# Reading a Helical Interface on Acyl Carrier Protein

The target is an acyl carrier protein from Alphaproteobacteria, possibly a single domain of it. Proteins of this family carry growing acyl chains on a prosthetic group attached to a conserved serine.

The site poses a mixed chemical problem. Its greasy residues, I43, I46, L50, V63 and I65, want nonpolar partners. Around them stand acids (D41, E53 and E54), two bases (R59 and K61) and the polar S42, Q47 and T62. A binder must cover the greasy strip while placing the right charge beside each charged neighbor.

Target sequence: MAIADVNDILFKLSGIAAEHFGVAGLQLRESTTAADVPGWDSIAHIQLMLRVEEEFGIRFKTVEIGGVQNVGELARRVMDHLRQ

The starting binder is a 94-residue minibinder that meets this site with helices 2 and 3. On helix 2, Q32, F35 and L39 cover nonpolar ground and K46 pairs with the target's D41. On helix 3, R65, F66, R72, Y73, R76, A77 and E80 line the contact.

Starting binder: SEEDADELEEEMEEFVEEAMEEAKELGFPDDQLQFLYNLMKDAGKKFKRLIKKGKIGKARELLRRFIRALRRYLRRARDEYDEELDEDDDDDDD

Predicted complex (target, then binder):
């Protein structure tokens, strides 16, 4: 189920982001943007994307690191890489 | 101190120049260069605001985070662009 896959990725991303930003209990949704999360500036975004690579065992292309506008896009890019 | 602020500003400027040069040498497409420029511009604005407010310790922390993140980013980009293919050894003749 694509929805179940997205929710699983969102759950894992939430754990990663909570640790990364130090926000206990952070729950990411597809519509969540960097502006919604304290500390998610451009520098933290690069670091988060690299952490996501480690946690999922994937490798983003350089353009993907700069192109993500919300968590839904991030989750879809993760799913795409996992299917490869 | 004022000298610490001047040194941090110089370090920031030098690193930005070096990072942009490396990105150009790696062959970043224009849209990726623009992303990098915008990232540096946003970090630079926060950095200058901290310096102007006399928050030198926070400015130093921001600079170190910026350098660490960008070096990891550029190293990974180098691997991406340099590692396109192995090659052939060209010396199988004579």
């Amino acid at each position: 189920m694509a929805i179940a896959d997205v929710n699983d990725i969102l759950f894992k991303l939430s754990g990663i982001a909570a640790e990364h930003f130090g926000v206990a209990g952070l729950q990411l949704r597809e519509s969540t943007t960097a502006a919604d999360v304290p500390g998610w500036d451009s520098i933290a975004h690069i670091q988060l994307m690299l952490r996501v690579e480690e946690e999922f065992g994937i490798r983003f292309k350089t353009v993907e690191i700069g192109g993500v506008q919300n968590v839904g896009e991030l989750a879809r890019r993760v799913m795409d890489h996992l299917r490869q | 101190s004022e000298e610490d602020a001047d040194e941090l500003e110089e370090e920031m400027e030098e690193f930005v120049e070096e990072a942009m040069e490396e990105a150009k040498e790696l062959g970043f497409p224009d849209d990726q260069l623009q992303f990098l420029y915008n990232l540096m511009k946003d970090a630079g604005k926060k950095f200058k605001r901290l310096i102007k407010k006399g928050k030198i310790g926070k400015a130093r922390e921001l600079l170190r985070r910026f350098i660490r993140a960008l070096r990891r980013y550029l190293r990974r980009a180098r691997d991406e662009y340099d590692e396109e293919l192995d090659e052939d050894d060209d010396d199988d003749d004579d």

Every structure here is computed, not measured, and so is every outcome: a change in binding means only that a structure prediction model rates the variant's interface differently. Each mutant is compared with the baseline, the best design so far.

## 1. R76Y

R76Y vs. the baseline, in predicted binding: a large advantage to the baseline. In the baseline, the binder's R76, on helix 3, lies against the target's L50 and forms a salt bridge with E53, although R59 brings a like charge close. Y76 settles into no reliable position, so no new contact can be named. Tyrosine is uncharged, and losing the positive partner for E53 probably hurts. The baseline stays.

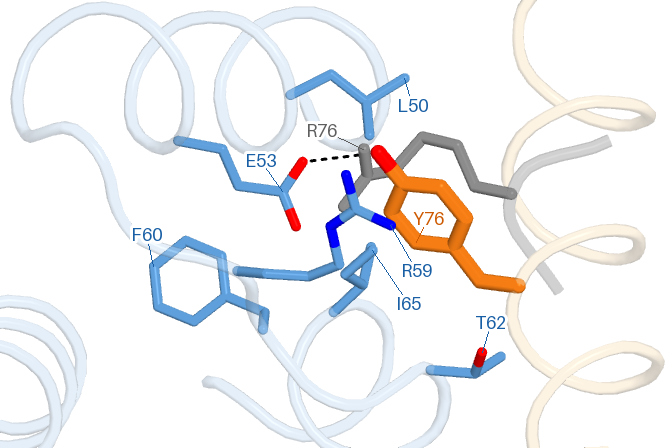
Close-up of R76Y, with the old side chain gray, the new one orange, and the target's L50, E53, R59, F60, T62 and I65 blue. Throughout, dashed lines are the polar contacts of just the one model drawn; only those that persist from model to model count as bonds in the text.

## 2. R72W

R72W is annotated as probably a neutral change for predicted binding. The binder's R72, one helical turn before R76, rests on the target's L50. W72 spreads further, over I46, L50, E53 and I65. Nearby, the binder's R65 gains a hydrogen bond to Q47 and A69 gains contact with I46, while R76 loses its contact with L50. The larger aromatic surface may be offset by that loss. The baseline stays.

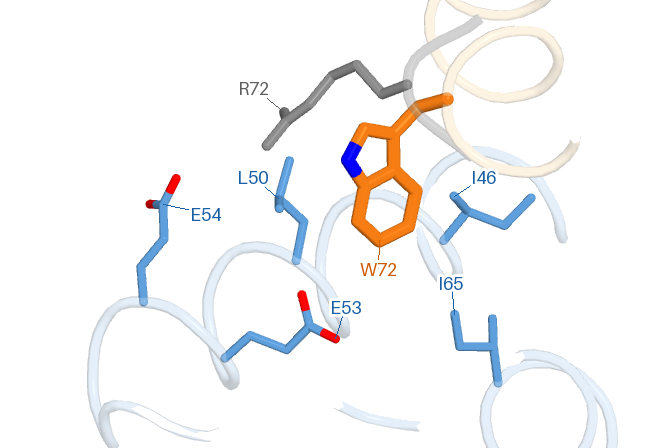
Close-up of R72W beside the target's I46, L50, E53, E54 and I65.

## 3. A77E

A77E, compared with the baseline, is predicted to reduce affinity for the target. The binder's A77, on helix 3, is a small residue set against the target's T62. E77 has no dependable placement in the model. A longer, charged side chain probably fits poorly where a methyl group sat. The baseline stays.

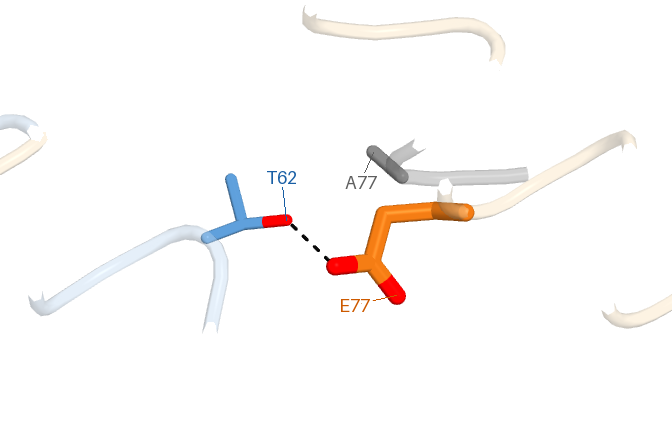
Close-up of A77E beside the target's T62.

## 4. D42E

Predicted binding to the target under D42E is improved. The binder's D42, on helix 2, only grazes the target's S42. E42 hydrogen-bonds to both the side chain and the backbone of S42, and the binder's F35 gains contact with I46. Glutamate keeps the acid but is longer, which probably lets it reach the serine. D42E is carried forward into the new baseline.

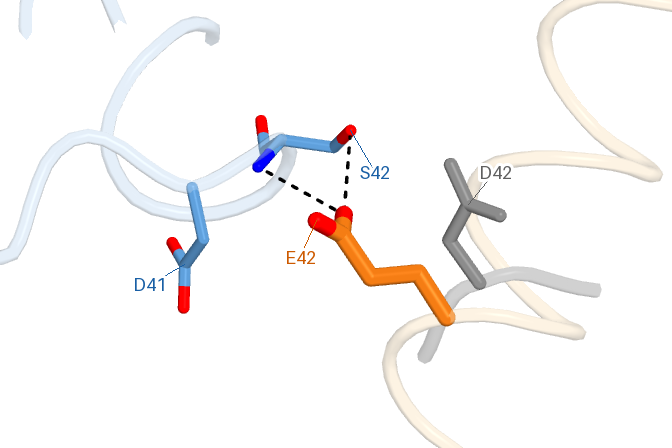
Close-up of D42E beside the target's D41 and S42.

## 5. R65K

R65K / the target: no effect, by prediction. The binder's R65, on helix 3, hydrogen-bonds to the target's Q47 in the baseline. K65 gives up that bond and lies against I43 instead. Both side chains are long and positively charged, which may be why the exchange costs little. The baseline stays.

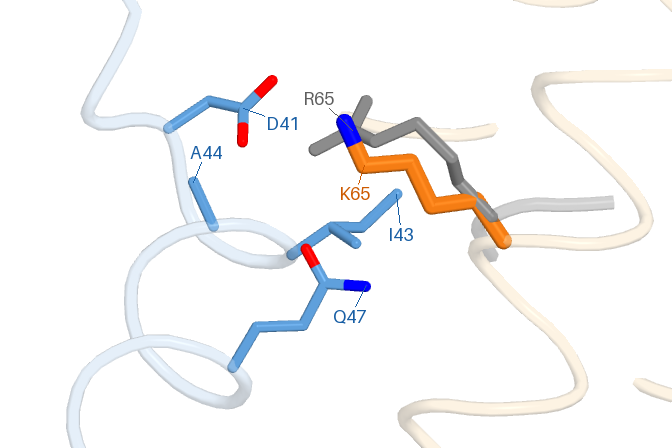
Close-up of R65K beside the target's D41, I43, A44 and Q47.

## 6. D31Q and L39V

Here's my read on D31Q with L39V: probably a gain in affinity, as modelled. Both positions are on the binder's helix 2. Residue 31 has no lasting contact with the target before or after. At 39, valine keeps leucine's contacts with the target's S42 and I46. The one new feature is E42 lying near D41, a like charge that should not help. The contacts therefore leave the gain unexplained, and it cannot be divided between the edits. Both are carried forward into the new baseline.

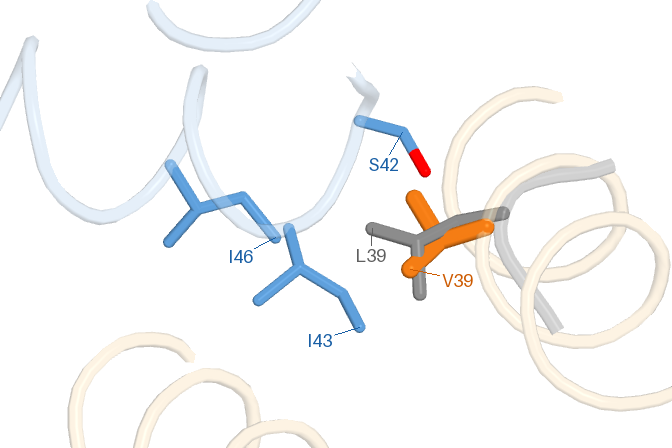
Close-up of L39V beside the target's S42, I43 and I46.

## 7. R72E and Y73Q

R72E with Y73Q vs. the baseline, in predicted binding: advantage to the baseline. In the current baseline, the binder's R72 touches the target's L50 and forms a salt bridge with E54, while Y73 covers I46, T62 and I65. E72 keeps L50 but loses the salt bridge; Q73 keeps I46 and I65 but loses T62. The binder's A69 gains I46, and R76 trades L50 for T62. An acid facing E54 and a missing aromatic ring are both plausible causes, and this mutant cannot separate them. The baseline stays.

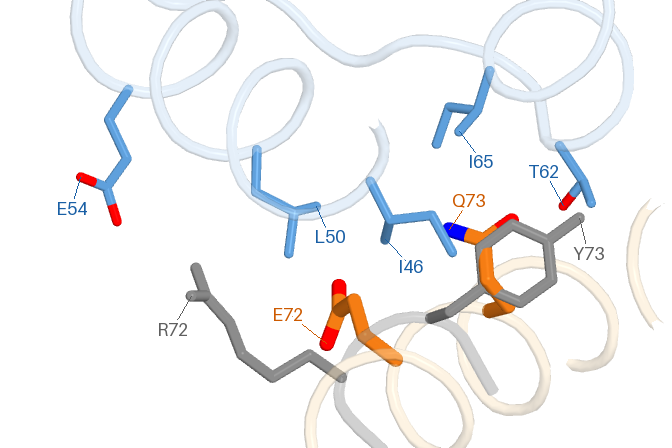
Close-up of R72E and Y73Q beside the target's I46, L50, E54, T62 and I65.

## 8. R76Y

On the current baseline, R76Y is annotated as probably a worse binder. R76 now also hydrogen-bonds to the backbone of the target's F60, besides its salt bridge with E53. This time Y76 has a clear position: it touches L50, E53, R59 and I65, and hydrogen-bonds to E53 and the F60 backbone. The binder's Q32 and Y81 also gain contacts with T62. All this does not rescue the prediction, perhaps because a neutral hydrogen bond replaces a charge pair poorly. The baseline stays.

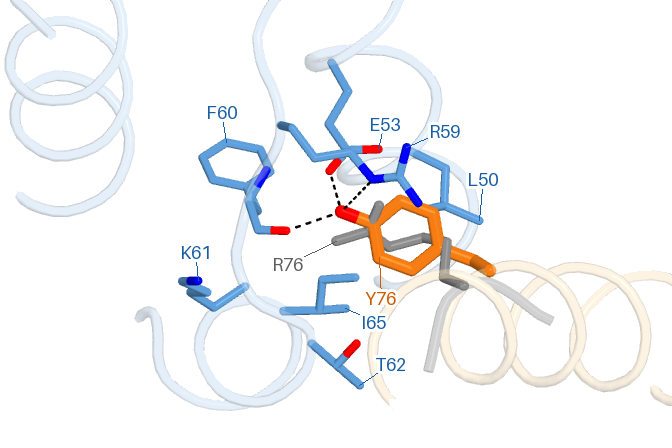
Close-up of R76Y in the current baseline, beside the target's L50, E53, R59, F60, K61, T62 and I65.

## 9. F66W

F66W, compared with the baseline, is predicted to reduce affinity for the target. The binder's F66, on helix 3, sits against the target's I43, and W66 does the same. Other binder residues even gain contacts: Q32 with the T62 backbone, V39 with I43, and R65 with Q47. The contact list does not account for the loss; tryptophan's extra bulk may be the problem. The baseline stays.

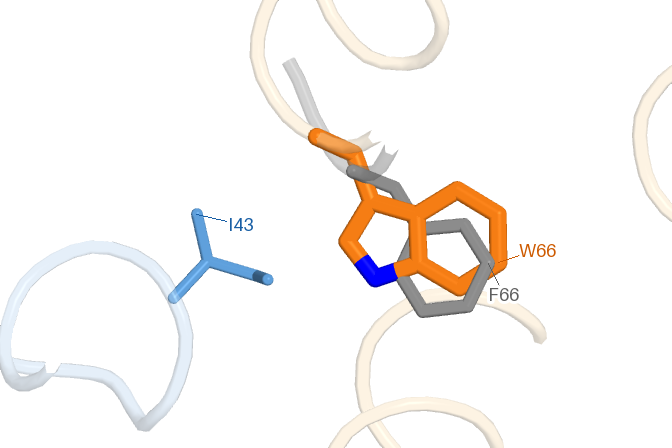
Close-up of F66W beside the target's I43.

## 10. R72A

Predicted binding to the target under R72A is preserved. The binder's R72 gives up both its salt bridge with the target's E54 and most of its contact with L50, which A72 only grazes. Elsewhere, the binder's D79 gains a salt bridge with R59. The pair with E54 seems to contribute little, or else the new salt bridge makes up for it. The baseline stays.

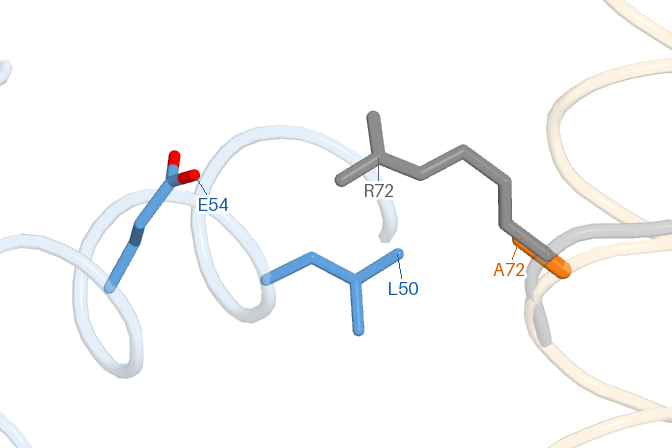
Close-up of R72A beside the target's L50 and E54.

## 11. R76V

R76V / the target: unfavorable, by prediction. V76 makes only glancing contact with the target's L50 and T62. Gone are the salt bridge with E53 and the hydrogen bond to the F60 backbone. The binder's Q32 gains a hydrogen bond to T62. Valine also removes the like charge near R59, but that relief apparently does not repay the loss of a positive partner for E53. The baseline stays.

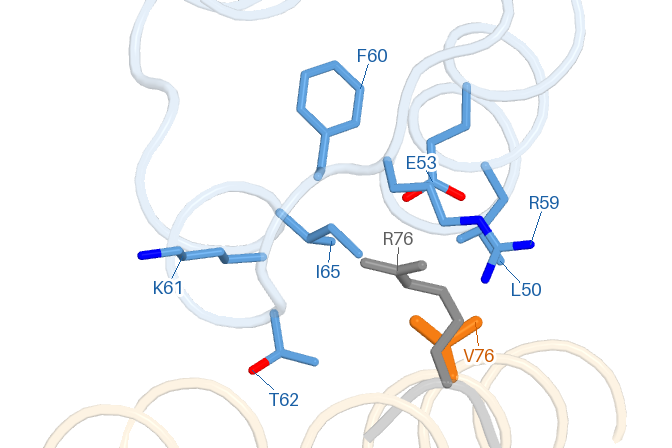
Close-up of R76V beside the target's L50, E53, R59, F60, K61, T62 and I65.

## 12. A69K and L70Y

Here's my read on A69K with L70Y: probably a large loss in affinity, as modelled. Both residues are on the binder's helix 3 and touch the target lightly, A69 at I43, I46 and Q47, and L70 at I46. Neither K69 nor Y70 finds a trustworthy position. Two bulkier side chains probably disturb a close fit, but the edits come together and neither can be blamed alone. The baseline stays.

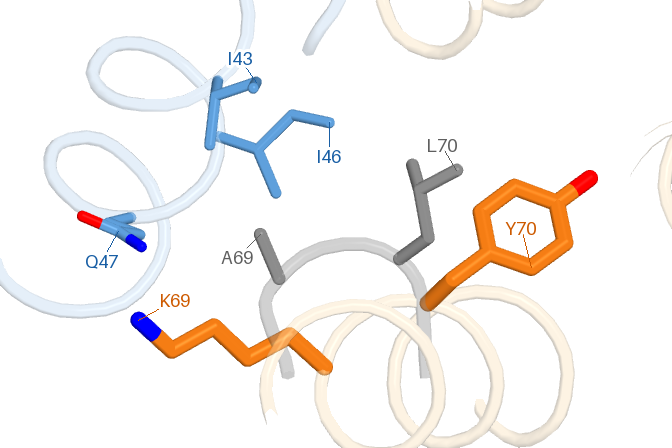
Close-up of A69K and L70Y beside the target's I43, I46 and Q47.

## 13. R72V

R72V vs. the baseline, in predicted binding: advantage to the mutant. V72 loses the salt bridge with the target's E54 but keeps its contact with L50. The binder's Q32 gains a hydrogen bond to T62, and Y73 gains one to the T62 backbone. A nonpolar side chain large enough to stay on L50 probably suits this spot. R72V is carried forward into the new baseline.

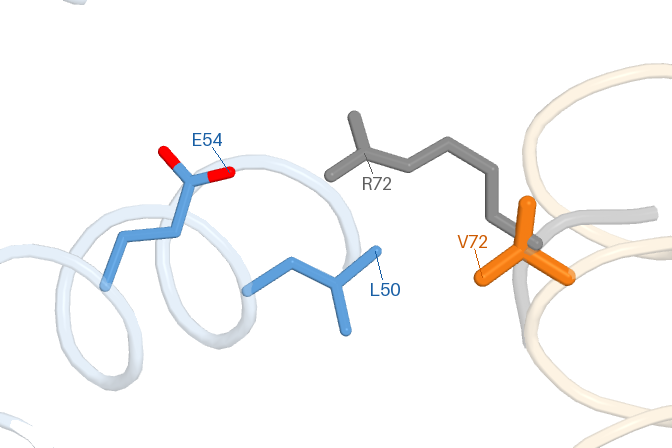
Close-up of R72V beside the target's L50 and E54.

## 14. R76Y

With V72 now in place, R76Y is again annotated as probably a worse binder, a prediction like the others. Y76 keeps only the contact with the target's L50, and the salt bridge with E53 disappears. As before, the missing positive charge is the likeliest reason. The baseline stays.

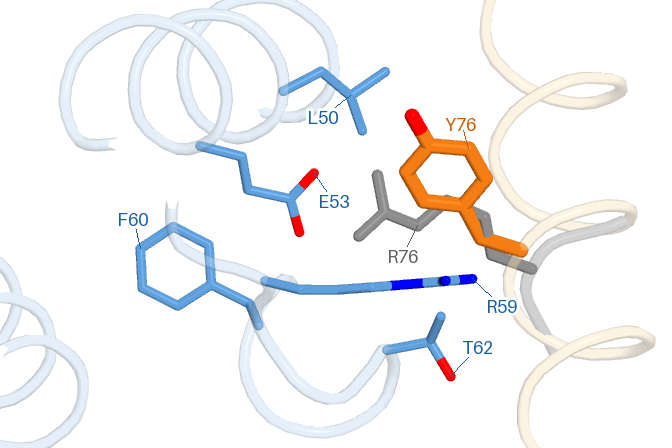
Close-up of R76Y in the baseline with V72, beside the target's L50, E53, R59, F60 and T62.

## 15. E10A

E10A, compared with the baseline, is predicted to preserve affinity for the target. Residue 10 is on the binder's helix 1 and has no lasting contact with the target in either form, which fits the result. The baseline stays.

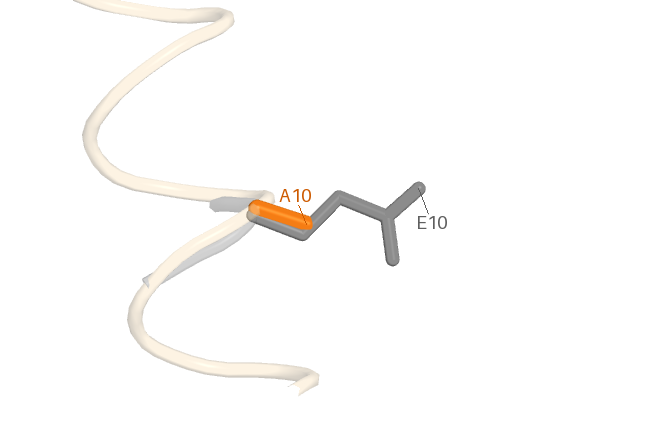
Close-up of E10A, with no target residue near enough to be drawn.

## 16. F66L

Predicted binding to the target under F66L is preserved. L66 keeps the contact with the target's I43 that F66 makes. Both are nonpolar, so an aromatic ring is probably not essential here. The baseline stays.

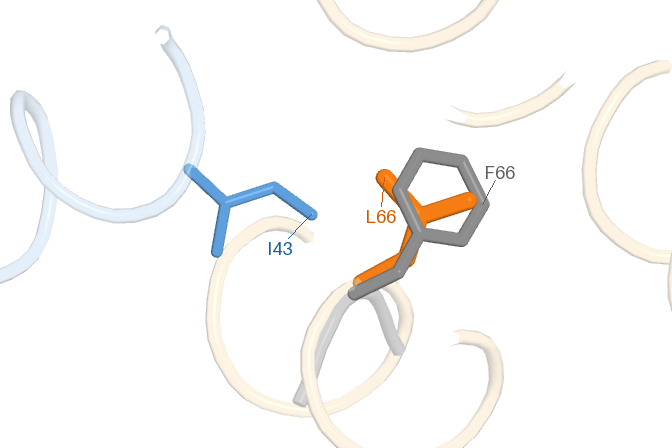
Close-up of F66L beside the target's I43.

## 17. R76K

R76K / the target: favorable, by prediction. K76 keeps the salt bridge with the target's E53, despite R59 nearby. It hydrogen-bonds to the F60 backbone and touches T62 and I65, though no longer L50. Among other binder residues, Q32 gains contact with T62, F35 with I65 and Y73 with I46. Lysine preserves the positive charge with a less bulky end group, which may settle more easily. R76K is carried forward into the new baseline.

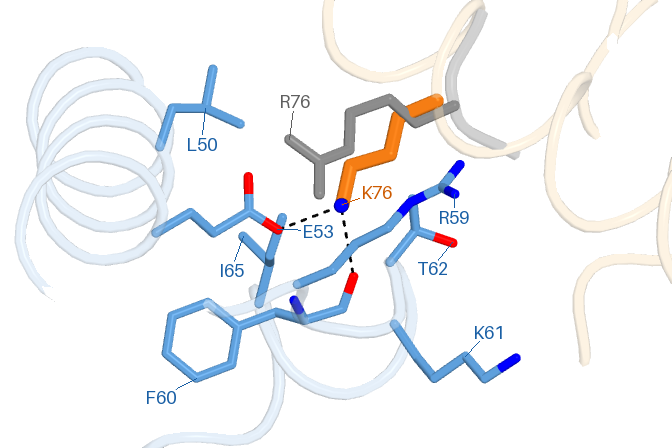
Close-up of R76K beside the target's L50, E53, R59, F60, K61, T62 and I65.

## 18. E11R and K76Y

Here's my read on E11R with K76Y: probably a loss in affinity, as modelled. Residue 11, on the binder's helix 1, has no lasting contact with the target before or after. Y76 gives up the salt bridge with E53 and the other contacts of K76 for L50 alone. The binder's E84 gains a salt bridge with K61, while E80 loses contact with T62. Tyrosine at 76 also fared worse on its own, so it is the likelier cause, though E11R is never isolated. The baseline stays.

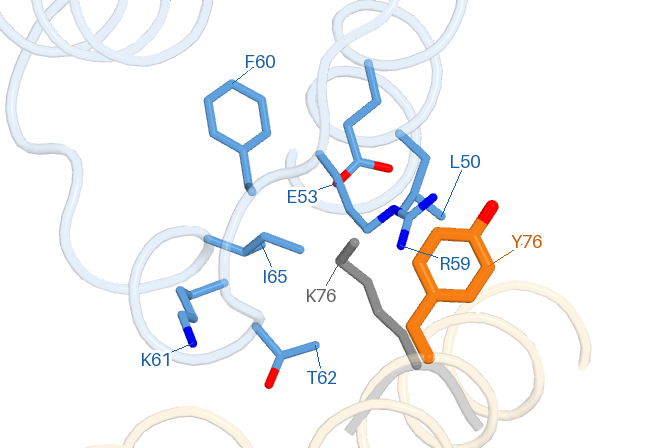
Close-up of K76Y beside the target's L50, E53, R59, F60, K61, T62 and I65.

## 19. I56V

I56V vs. the baseline, in predicted binding: a tie. Residue 56, on the binder's helix 3, has no lasting contact with the target, and the edit swaps one nonpolar side chain for a slightly smaller one. The baseline stays.

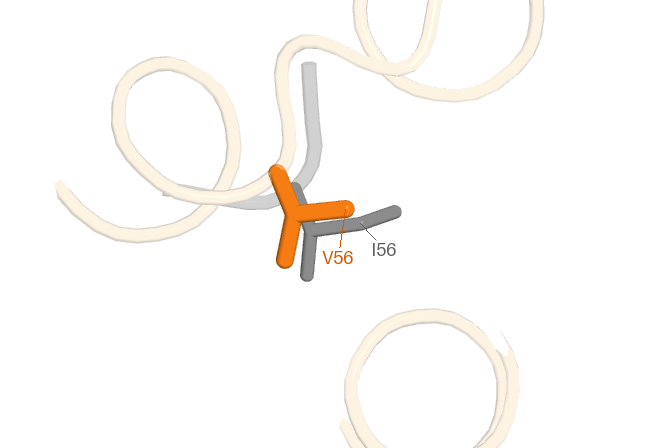
Close-up of I56V, with no target residue near enough to be drawn.

## The final design

The best design overall is the R76K mutant, which carries D31Q, L39V, D42E, R72V and R76K. It is predicted to bind far better than the starting binder, and its modelled interface is confident.

Final binder: SEEDADELEEEMEEFVEEAMEEAKELGFPDQQLQFLYNVMKEAGKKFKRLIKKGKIGKARELLRRFIRALRVYLRKARDEYDEELDEDDDDDDD

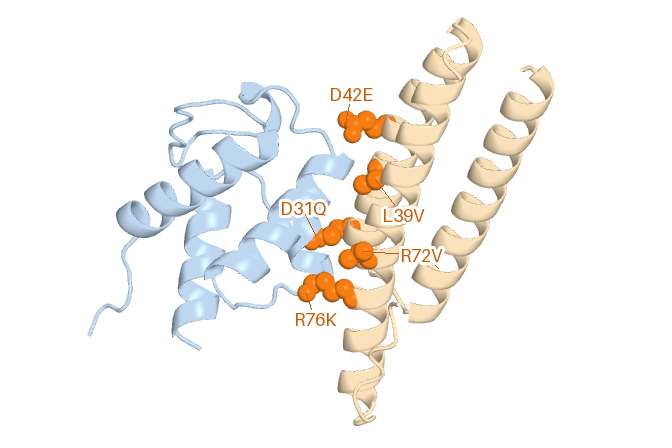
The whole final complex, target pale blue and binder pale orange, with the side chains that differ from the start shown as orange spheres.

## What this target wants from a binder

The predictions favor a positive charge at binder position 76, facing the target's E53. Lysine does better than arginine there, while tyrosine and valine do worse, even when tyrosine makes many contacts. At 72, above L50, they favor valine. Alanine and tryptophan are no better than arginine, and glutamate fails only in company with Y73Q.

At 42, glutamate suits the target's S42 better than aspartate does. At 66, against I43, phenylalanine and leucine serve equally, and tryptophan is too much. Position 65 accepts either arginine or lysine. Position 77, against T62, should stay small and uncharged. Alanine at 69 and leucine at 70 are also best kept, though they were changed only together.

Some lessons stay open. L39V arrived with D31Q, so valine's merit at 39 is unproven. Y73 covers I46, T62 and I65, but was never changed alone. F35, K46 and E80 hold steady contacts and were never tested.

The pattern to carry away is nonpolar side chains of moderate size over the greasy strip, a base for E53 and an acid that reaches S42. What to avoid is bulk in tight places and the loss of the charge opposite E53.